Changing a minibinder against a bacterial nitrogen fixation protein

An arginine projects from a loop of this bacterial nitrogen fixation protein, just beyond a proline and a leucine. A 76-residue minibinder lays its strands and loops across this region. All structures and binding outcomes here come from computer prediction, not measurement.

Target: MADLTCPSARAAPGAKLIGTLGADGRVKPLRTPLEVDADFIARAKRQGEPEARMRFAAPCAQGGCGHWTGQACGLIDRVLDHIATLPQDVRAKTLPPCTIRGDCRWYHQTGAEACRSCDLVVRLPAEPVAAE

Starting binder: HYKIKIKEVKEIPYTETLKLVHVEFEFENRSYWANLYIENGKLKNWDVYDEDTKEWVDYFSFDFTLDLYLQAKKLL

Predicted starting complex, target first:
């Protein structure tokens, strides 16, 4: 049984919706995660990929995940490497709200530094200029 | 009724009858975001986060939150 939670899972049945994209391009948490099912996913996909505007959580698949390095989640390491190349003012100065921090795979691996960058992950593949 | 400055509104259709409405707003010079649960057009529940204190708050009334929704709805 996986003990830790991936805070940026795919939008799939059984995941939980944990946040939505805010006006400033950062993910804003829900107070209470919402379980999603196949009907929700299908409905959301009619308006584009759900992961581009919503954040999902699901149990960390570890070796079942393409980002797993054999020892850890490689995605958060790559995210932090990329963020380090950006101006320092793009990182959150305080920890954003988080409903899963105590069981979070990323927090377990890298501590608070992951949390200061976590709300930006949705934007990393699509720069604001690229989006419009 | 209430002097609210709406900054952002988005809808997420959660089920056929229930939608989550995300609202970012300012009220009395404080910044908040809210998640409103609208079932068949009726406000059923809500959560509000105070961005200045970094806490979920429970002090907004049904009347305030309904007015917030009605104002936000005009922007959708």
């Amino acid at each position: 049984m996986a003990d830790l939670t991936c805070p940026s899972a795919r939008a799939a049945p059984g995941a939980k919706l944990i946040g939505t994209l805010g006006a400033d391009g950062r993910v804003k948490p829900l107070r209470t995660p919402l379980e999603v099912d196949a009907d929700f996913i299908a409905r959301a996909k009619r308006q584009g990929e759900p992961e581009a505007r919503m954040r999902f959580a699901a149990p960390c698949a570890q070796g079942g995940c393409g980002h797993w390095t054999g020892q850890a989640c490689g995605l958060i390491d790559r995210v932090l490497d990329h963020i380090a190349t950006l101006p320092q003012d793009v990182r959150a100065k305080t920890l954003p709200p988080c409903t899963i921090r105590g069981d979070c795979r990323w927090y377990h691996q890298t501590g608070a530094e992951a949390c200061r960058s976590c709300d930006l992950v949705v934007r990393l593949p699509a720069e604001p200029v690229a989006a419009e | 009724h209430y002097k609210i400055k709406i900054k952002e509104v988005k809808e997420i259709p959660y089920t056929e009858t229930l939608k989550l409405v995300h609202v970012e707003f300012e009220f009395e010079n404080r910044s908040y975001w809210a998640n409103l649960y609208i079932e068949n057009g009726k406000l059923k529940n809500w959560d509000v986060y105070d961005e200045d204190t970094k806490e979920w708050v429970d002090y907004f009334s049904f009347d305030f939150t309904l007015d917030l929704y009605l104002q936000a709805k005009k922007l959708l």

Each round changes the baseline, the best design so far. Changed residues belong to the binder, and the residues they touch belong to the target.

Round 1 makes p.His22Tyr, p.Trp33Tyr and p.Lys54Tyr. His22 hydrogen-bonds to Thr20 and touches Lys28, Trp33 lies against Lys28 and Pro29 and bonds to the latter's backbone, and Lys54 grazes Thr94. Does the binder now bind more or less avidly?

Result: More avidly, the prediction suggests, and this becomes the baseline. Tyr22 rests on Gly22 and Lys28, Tyr33 keeps the tryptophan's contacts, and Tyr54 remains marginal. Tyrosine rings may suit the long hydrocarbon stem of target Lys28, though no change is tested alone.

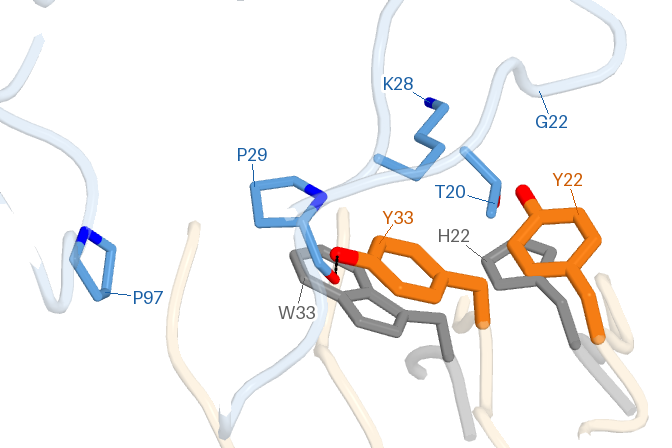
Here p.Trp33Tyr and p.His22Tyr appear near Gly22, Lys28 and Pro29, with old side chains gray, new ones orange and target residues blue. In every panel, a dashed line is a polar contact in that particular model; the text counts only contacts that most of the models share.

Round 2 makes p.Ile12Arg, p.Tyr14Phe and p.Tyr49Phe. Ile12 touches Thr20 and Phe40, and Tyr49 touches Pro97. Tyr14, in a loop, contacts Leu34, Glu35 and Phe40, hydrogen-bonding to the Glu35 backbone and, through its own backbone, to Arg43. What is the binding outcome?

Result: No meaningful shift is predicted, so the baseline stays. Arg12 keeps Thr20, and Phe49 keeps Pro97. Phe14 loses Glu35 but adds Leu17 and Val36, so extra nonpolar contact may offset the missing hydroxyl.

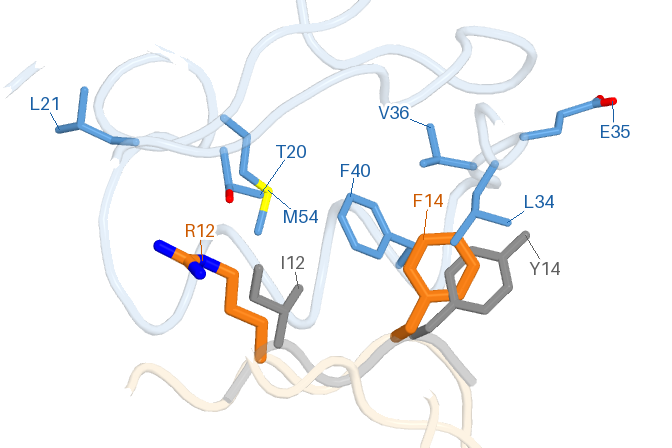
The changes p.Tyr14Phe and p.Ile12Arg are shown with target Thr20, Leu34, Val36 and Phe40.

Round 3 makes p.Glu8Phe and p.Tyr54Val. Glu8 rests on Ala23, while Tyr54 only brushes Thr94 and Pro97. Does the association become less stable?

Result: No, it is predicted to become more stable, and both changes enter the baseline. Phe8 covers Ala23 and Val54 settles against Pro96, each plausibly a better nonpolar match. Binder Lys10 also gains a hydrogen bond to target Thr20.

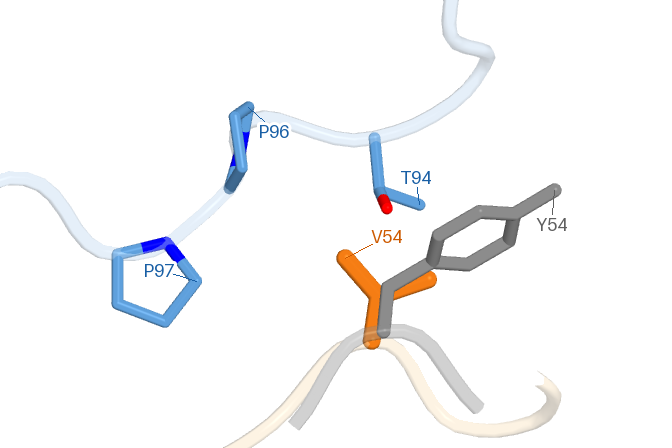
The change p.Tyr54Val is shown with target Thr94, Pro96 and Pro97.

Round 4 makes p.Tyr14His, p.Tyr22His and p.Asp47Ser. Tyr14 sits against Leu34, Glu35 and Phe40, Tyr22 against Gly22 and Lys28, and Asp47 bonds to the Arg31 backbone. Good idea or bad idea for binding?

Result: Bad idea; predicted binding drops. His14 keeps the hydrogen bonds, His22 trades Gly22 for a bond to Thr20, and Ser47 touches Arg31 without bonding. Smaller, more polar rings may cover the target less well, or the lost aspartate may matter.

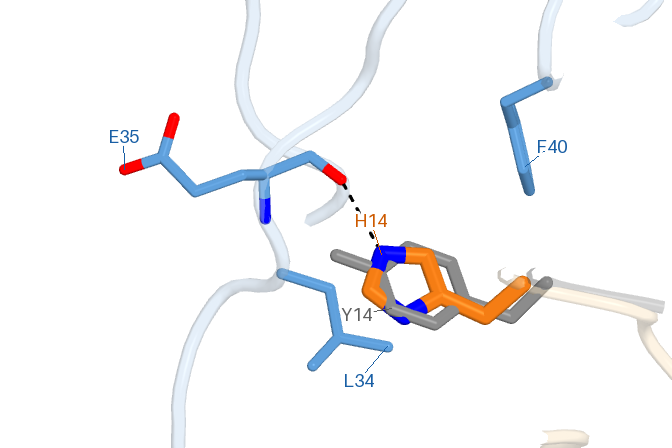
The change p.Tyr14His is shown with target Leu34, Glu35 and Phe40.

Round 5 makes p.Tyr14Gly and p.Glu16Asp. Tyr14 spans Leu34 and Phe40, and Glu16 hardly reaches Arg43. Is binding more or less avid?

Result: Less avid, the prediction says. Asp16 forms a salt bridge with Arg43, but Gly14 retains only its backbone bond to that residue. The charge pair apparently cannot replace the ring's hydrophobic contact.

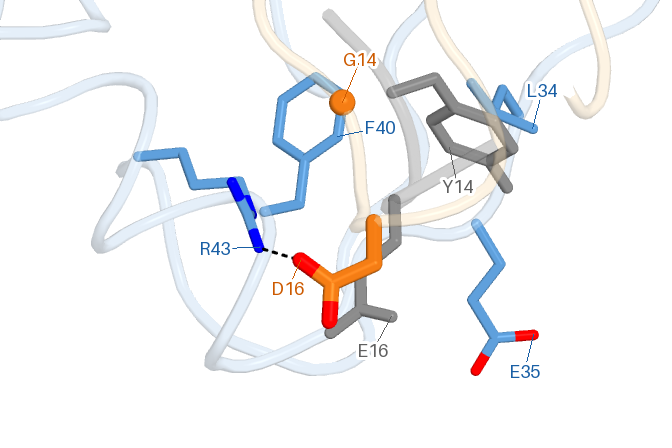
The changes p.Tyr14Gly and p.Glu16Asp are shown with target Leu34, Phe40 and Arg43.

Round 6 makes p.Lys10Arg, p.Glu16Gln and p.Tyr33Arg. Lys10 hydrogen-bonds to Thr20 and the Leu21 backbone, Glu16 skims Arg43, and Tyr33 meets Lys28 and Pro29. What happens to binding?

Result: A predicted reduction. Arg10 keeps Leu21 but loses Thr20, and Gln16 stays peripheral. Arg33 gives up Pro29 and brings positive charge beside Lys28, whose salt bridge with binder Glu51 disappears. Repulsion is a likely contributor.

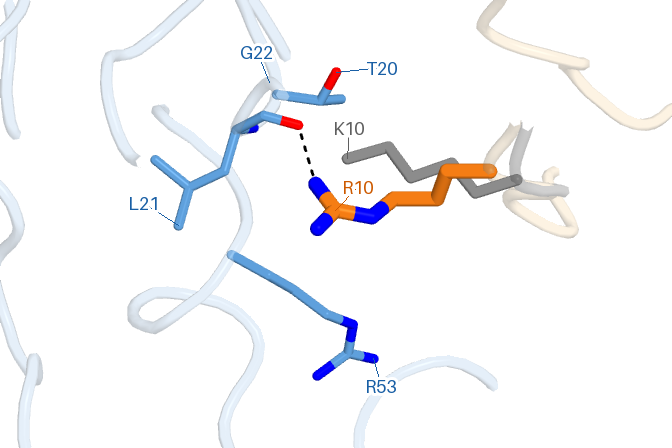
The change p.Lys10Arg is shown with target Thr20, Leu21 and Gly22.

Round 7 makes p.Leu20Phe and p.Tyr49Ile. Leu20 nestles against Leu30 and Leu34, and Tyr49 against Pro97. Is the complex destabilized?

Result: Yes, greatly, according to the prediction. Phe20 adds Leu17, and Ile49 moves to Pro29. Elsewhere, binder Tyr33 loses its bond to Pro29 and binder Glu51 its bridge to Lys28, suggesting that the new shapes disturb the surrounding fit.

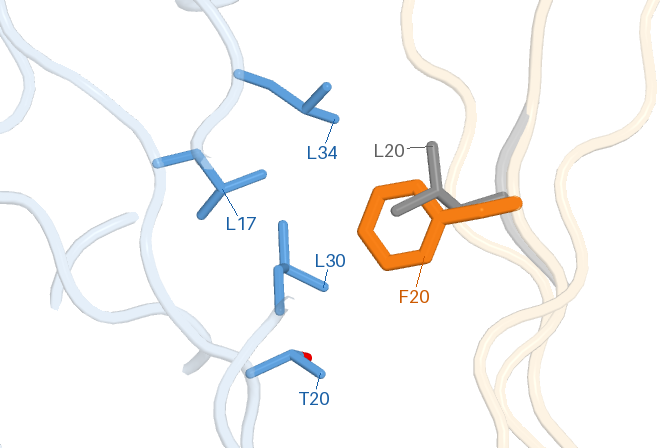
The change p.Leu20Phe is shown with target Leu17, Leu30 and Leu34.

Round 8 makes p.Glu51Trp and p.Glu55Leu. Glu51 pairs with Lys28, and Glu55 grazes Pro97. Good or bad for binding?

Result: Bad; predicted affinity falls sharply. Trp51 touches Asp24 and Lys28, and Leu55 reaches Pro97. However, the salt bridge is gone, and binder Tyr49 and Trp56 lose Pro97 and Pro29 respectively. The added bulk may displace more useful contacts.

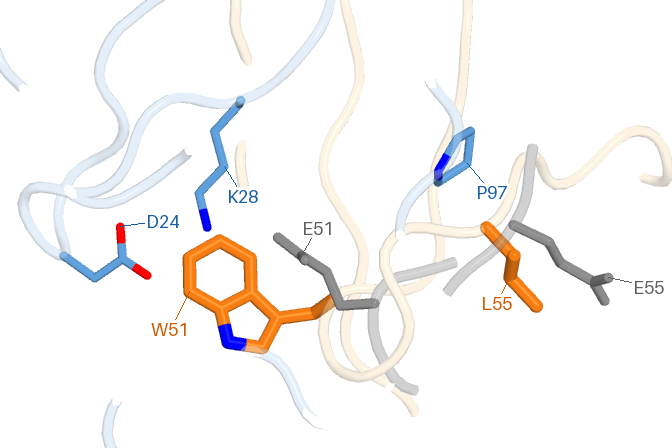
The changes p.Glu51Trp and p.Glu55Leu are shown with target Asp24, Lys28 and Pro97.

Round 9 makes p.Tyr14Asn, p.Thr15Tyr and p.Asp58Trp. Tyr14 covers Leu34 and Phe40, Thr15 brushes Arg43, and Asp58 forms a salt bridge with Arg31. Does avidity rise or fall?

Result: It falls steeply in the prediction. Asn14 keeps only the backbone bond to Arg43. Tyr15 reaches Phe40 and Trp58 leans on Arg31, but these rings seem poor compensation for the original ring and charge pair.

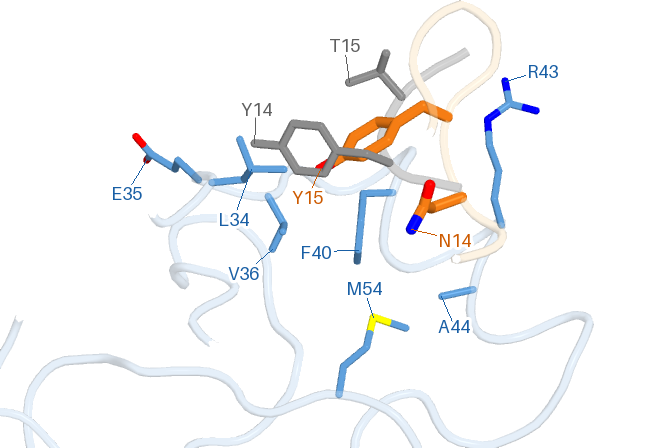
The changes p.Tyr14Asn and p.Thr15Tyr are shown near target Leu34, Phe40 and Arg43, with the old binder laid onto the new pose.

Round 10 makes p.Tyr49Lys and p.Trp56Phe. Tyr49 rests on Pro97, and Trp56 stretches across Pro29, Leu30, Arg31 and Pro97. What is the effect on binding?

Result: A reduction is predicted. Lys49 only skims Pro29 and Pro97, and Phe56 retains just Leu30 and Arg31. These prolines probably favor broad aromatic faces.

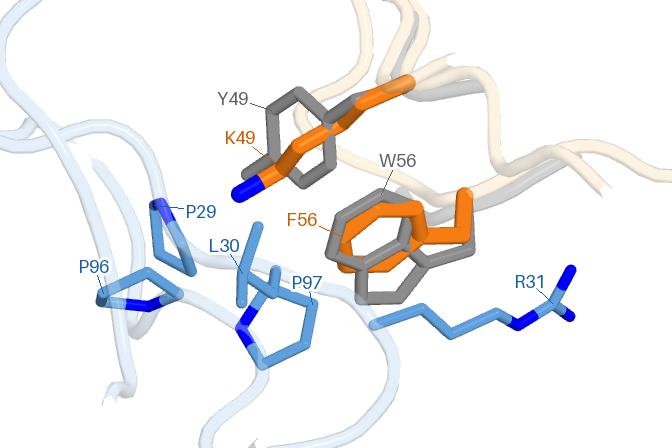
The changes p.Trp56Phe and p.Tyr49Lys are shown with target Pro29, Leu30, Arg31 and Pro97.

Round 11 makes p.Val54Leu and p.Trp56Phe. Val54 touches Pro96, and Trp56 links Pro97 with the stretch from Pro29 to Arg31. Does the association lose stability?

Result: Yes, it is modelled as less stable. Leu54 meets Thr94 instead of Pro96, and Phe56 again misses Pro29. The repeat suggests that tryptophan's reach matters, although neither round isolates it.

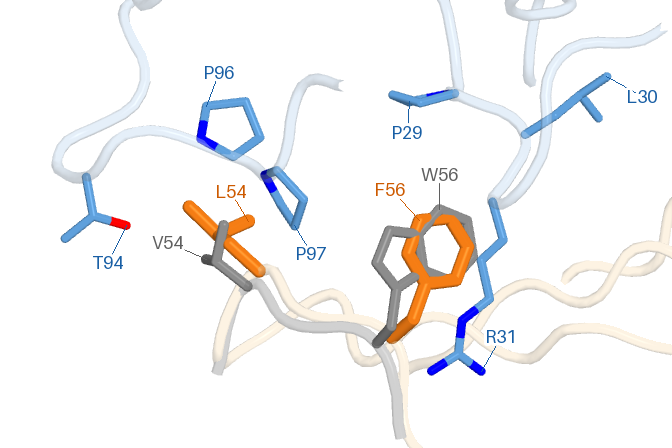
The changes p.Trp56Phe and p.Val54Leu are shown with target Pro29, Thr94, Pro96 and Pro97.

Round 12 makes p.Tyr14Ile, p.Tyr22Asp and p.Tyr33Ala. Tyr14 contacts Leu34, Glu35 and Phe40, while the other tyrosines share Lys28. Good idea or bad?

Result: Bad idea; computed binding drops. The pose shifts, with Ile14 against Phe40 and Met54, Asp22 scarcely in contact, and Ala33 without a steady partner. Together, the rings probably help hold the binder in register.

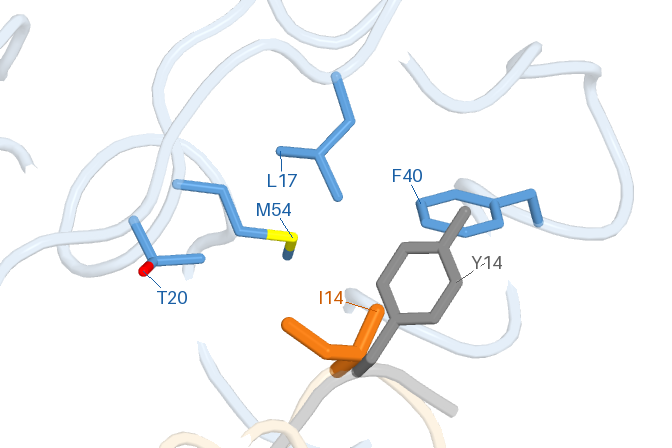
The change p.Tyr14Ile is shown near target Phe40 and Met54, with the old binder laid onto the new pose.

Round 13 makes p.Leu20Met and p.Trp56Glu. Leu20 touches Leu30 and Leu34, and Trp56 covers Pro29, Leu30, Arg31 and Pro97. Does the binder hold on more or less avidly?

Result: Far less avidly, by prediction. Met20 keeps only Leu30. Glu56 forms a salt bridge with Arg31 but abandons the nonpolar surface around it, probably a poor trade.

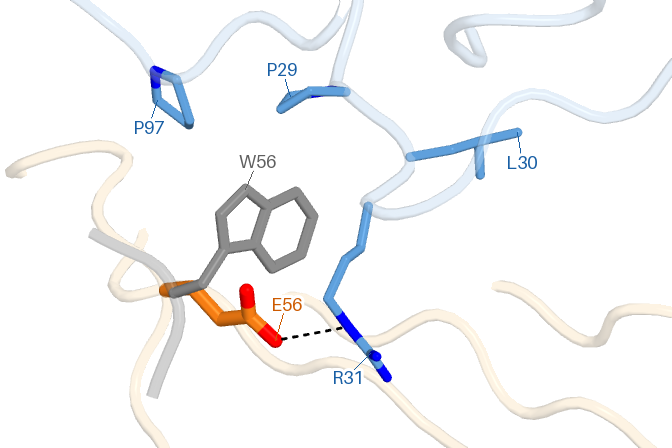
The change p.Trp56Glu is shown with target Pro29, Leu30, Arg31 and Pro97.

Round 14 makes p.Tyr14Leu, p.Leu20Val and p.Asp47Tyr. Tyr14 and Leu20 share Leu34, with Leu20 also on Leu30, and Asp47 bonds to the Arg31 backbone. How does binding respond?

Result: With a large predicted reduction. Leu14 keeps Leu34 and Phe40, but Val20 seems too short, merely grazing Leu34. Tyr47 touches Arg31 without bonding, and binder Asp58 loses its bridge to that arginine, which may compound the loss.

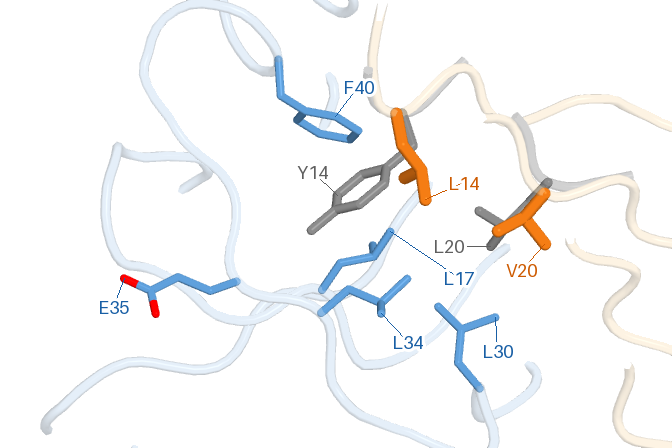
The changes p.Tyr14Leu and p.Leu20Val are shown with target Leu30, Leu34 and Phe40.

Round 15 makes p.Lys10Glu and p.Glu24Arg. Lys10 bonds to Thr20 and the Leu21 backbone, and Glu24 to the Ala23 backbone. Is the association weakened?

Result: Yes, it is predicted to be much less stable. Glu10 pairs with Arg53 instead, Arg24 finds no steady partner, and binder Tyr22 leaves Gly22 and Lys28. The charge reversals probably undo hydrogen bonds that align this edge.

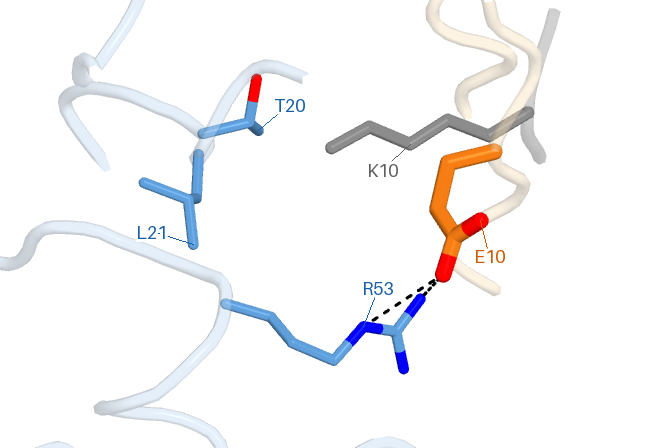
The change p.Lys10Glu is shown with target Thr20, Leu21 and Arg53.

Round 16 makes p.Ile12Val and p.Tyr37Met. Ile12 touches Thr20, and Tyr37 touches Leu34. Good or bad for affinity?

Result: Neither, really. Predicted binding holds steady, and the baseline stays. Val12 brushes Thr20 and Met54, while Met37 keeps Leu34, suggesting that both positions allow some variety.

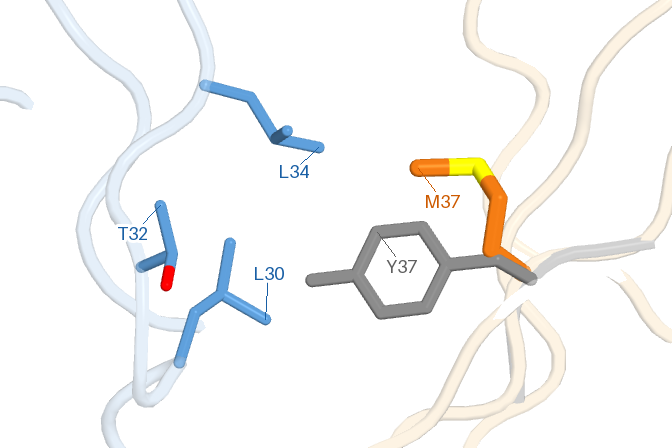
The change p.Tyr37Met is shown with target Leu30, Thr32 and Leu34.

Round 17 makes p.Lys10Leu, p.Tyr22Phe and p.Tyr33Met. Lys10 bonds to Thr20 and Leu21, Tyr22 rests on Gly22 and Lys28, and Tyr33 bonds to the Pro29 backbone. Is binding more or less avid?

Result: Less avid, the prediction indicates. Leu10 only grazes Gln47 and Arg53, Phe22 moves to Thr20 and Leu30, and Met33 keeps just Lys28. These side chains lack the polar tips that likely position the originals.

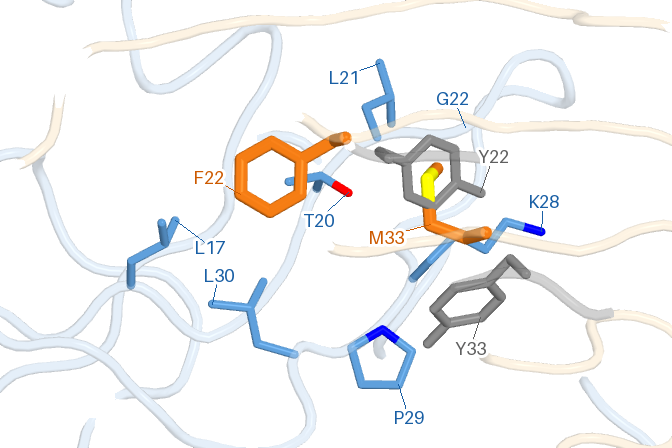
The changes p.Tyr22Phe and p.Tyr33Met are shown with target Thr20, Lys28, Pro29 and Leu30.

The best design comes from round 3 and carries p.Glu8Phe, p.His22Tyr, p.Trp33Tyr and p.Lys54Val relative to the start. It is predicted to bind far better, with a confidently modelled interface.

Final binder: HYKIKIKFVKEIPYTETLKLVYVEFEFENRSYYANLYIENGKLKNWDVYDEDTVEWVDYFSFDFTLDLYLQAKKLL

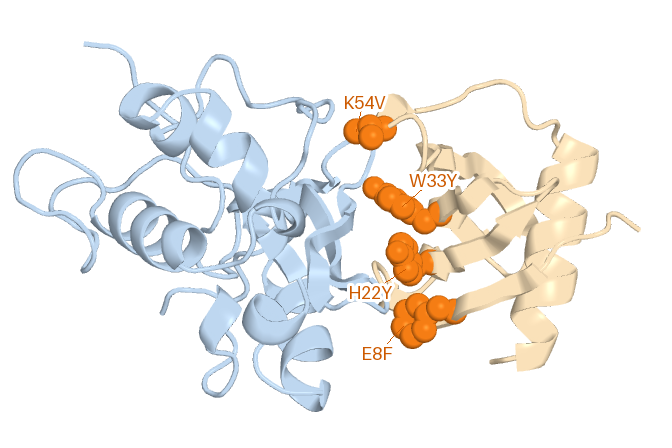
The final complex shows the target in pale blue, the binder in pale orange, and side chains that differ from the start as orange spheres.

What does this target want? The predictions favor aromatic cover: tyrosine or phenylalanine at binder position 14 over target Leu34 and Phe40, tyrosines at 22 and 33 around Lys28, a ring at 49 on Pro97, and tryptophan at 56 across Pro29 to Arg31. They also favor binder Leu20 against target Leu30 and Leu34, Phe8 on Ala23, and Val54 on Pro96.

The preferred polar partners are binder Lys10 for target Thr20 and Leu21, Glu24 for Ala23, Glu51 for Lys28, and Asp47 and Asp58 for Arg31. Binder positions 12 and 37 look more tolerant. Since changes always come in groups, these individual preferences are inferences. The predictions argue against positive charge beside target Lys28, reshaping binder Leu20, trading large rings for new salt bridges, and replacing established charge pairs with bulk.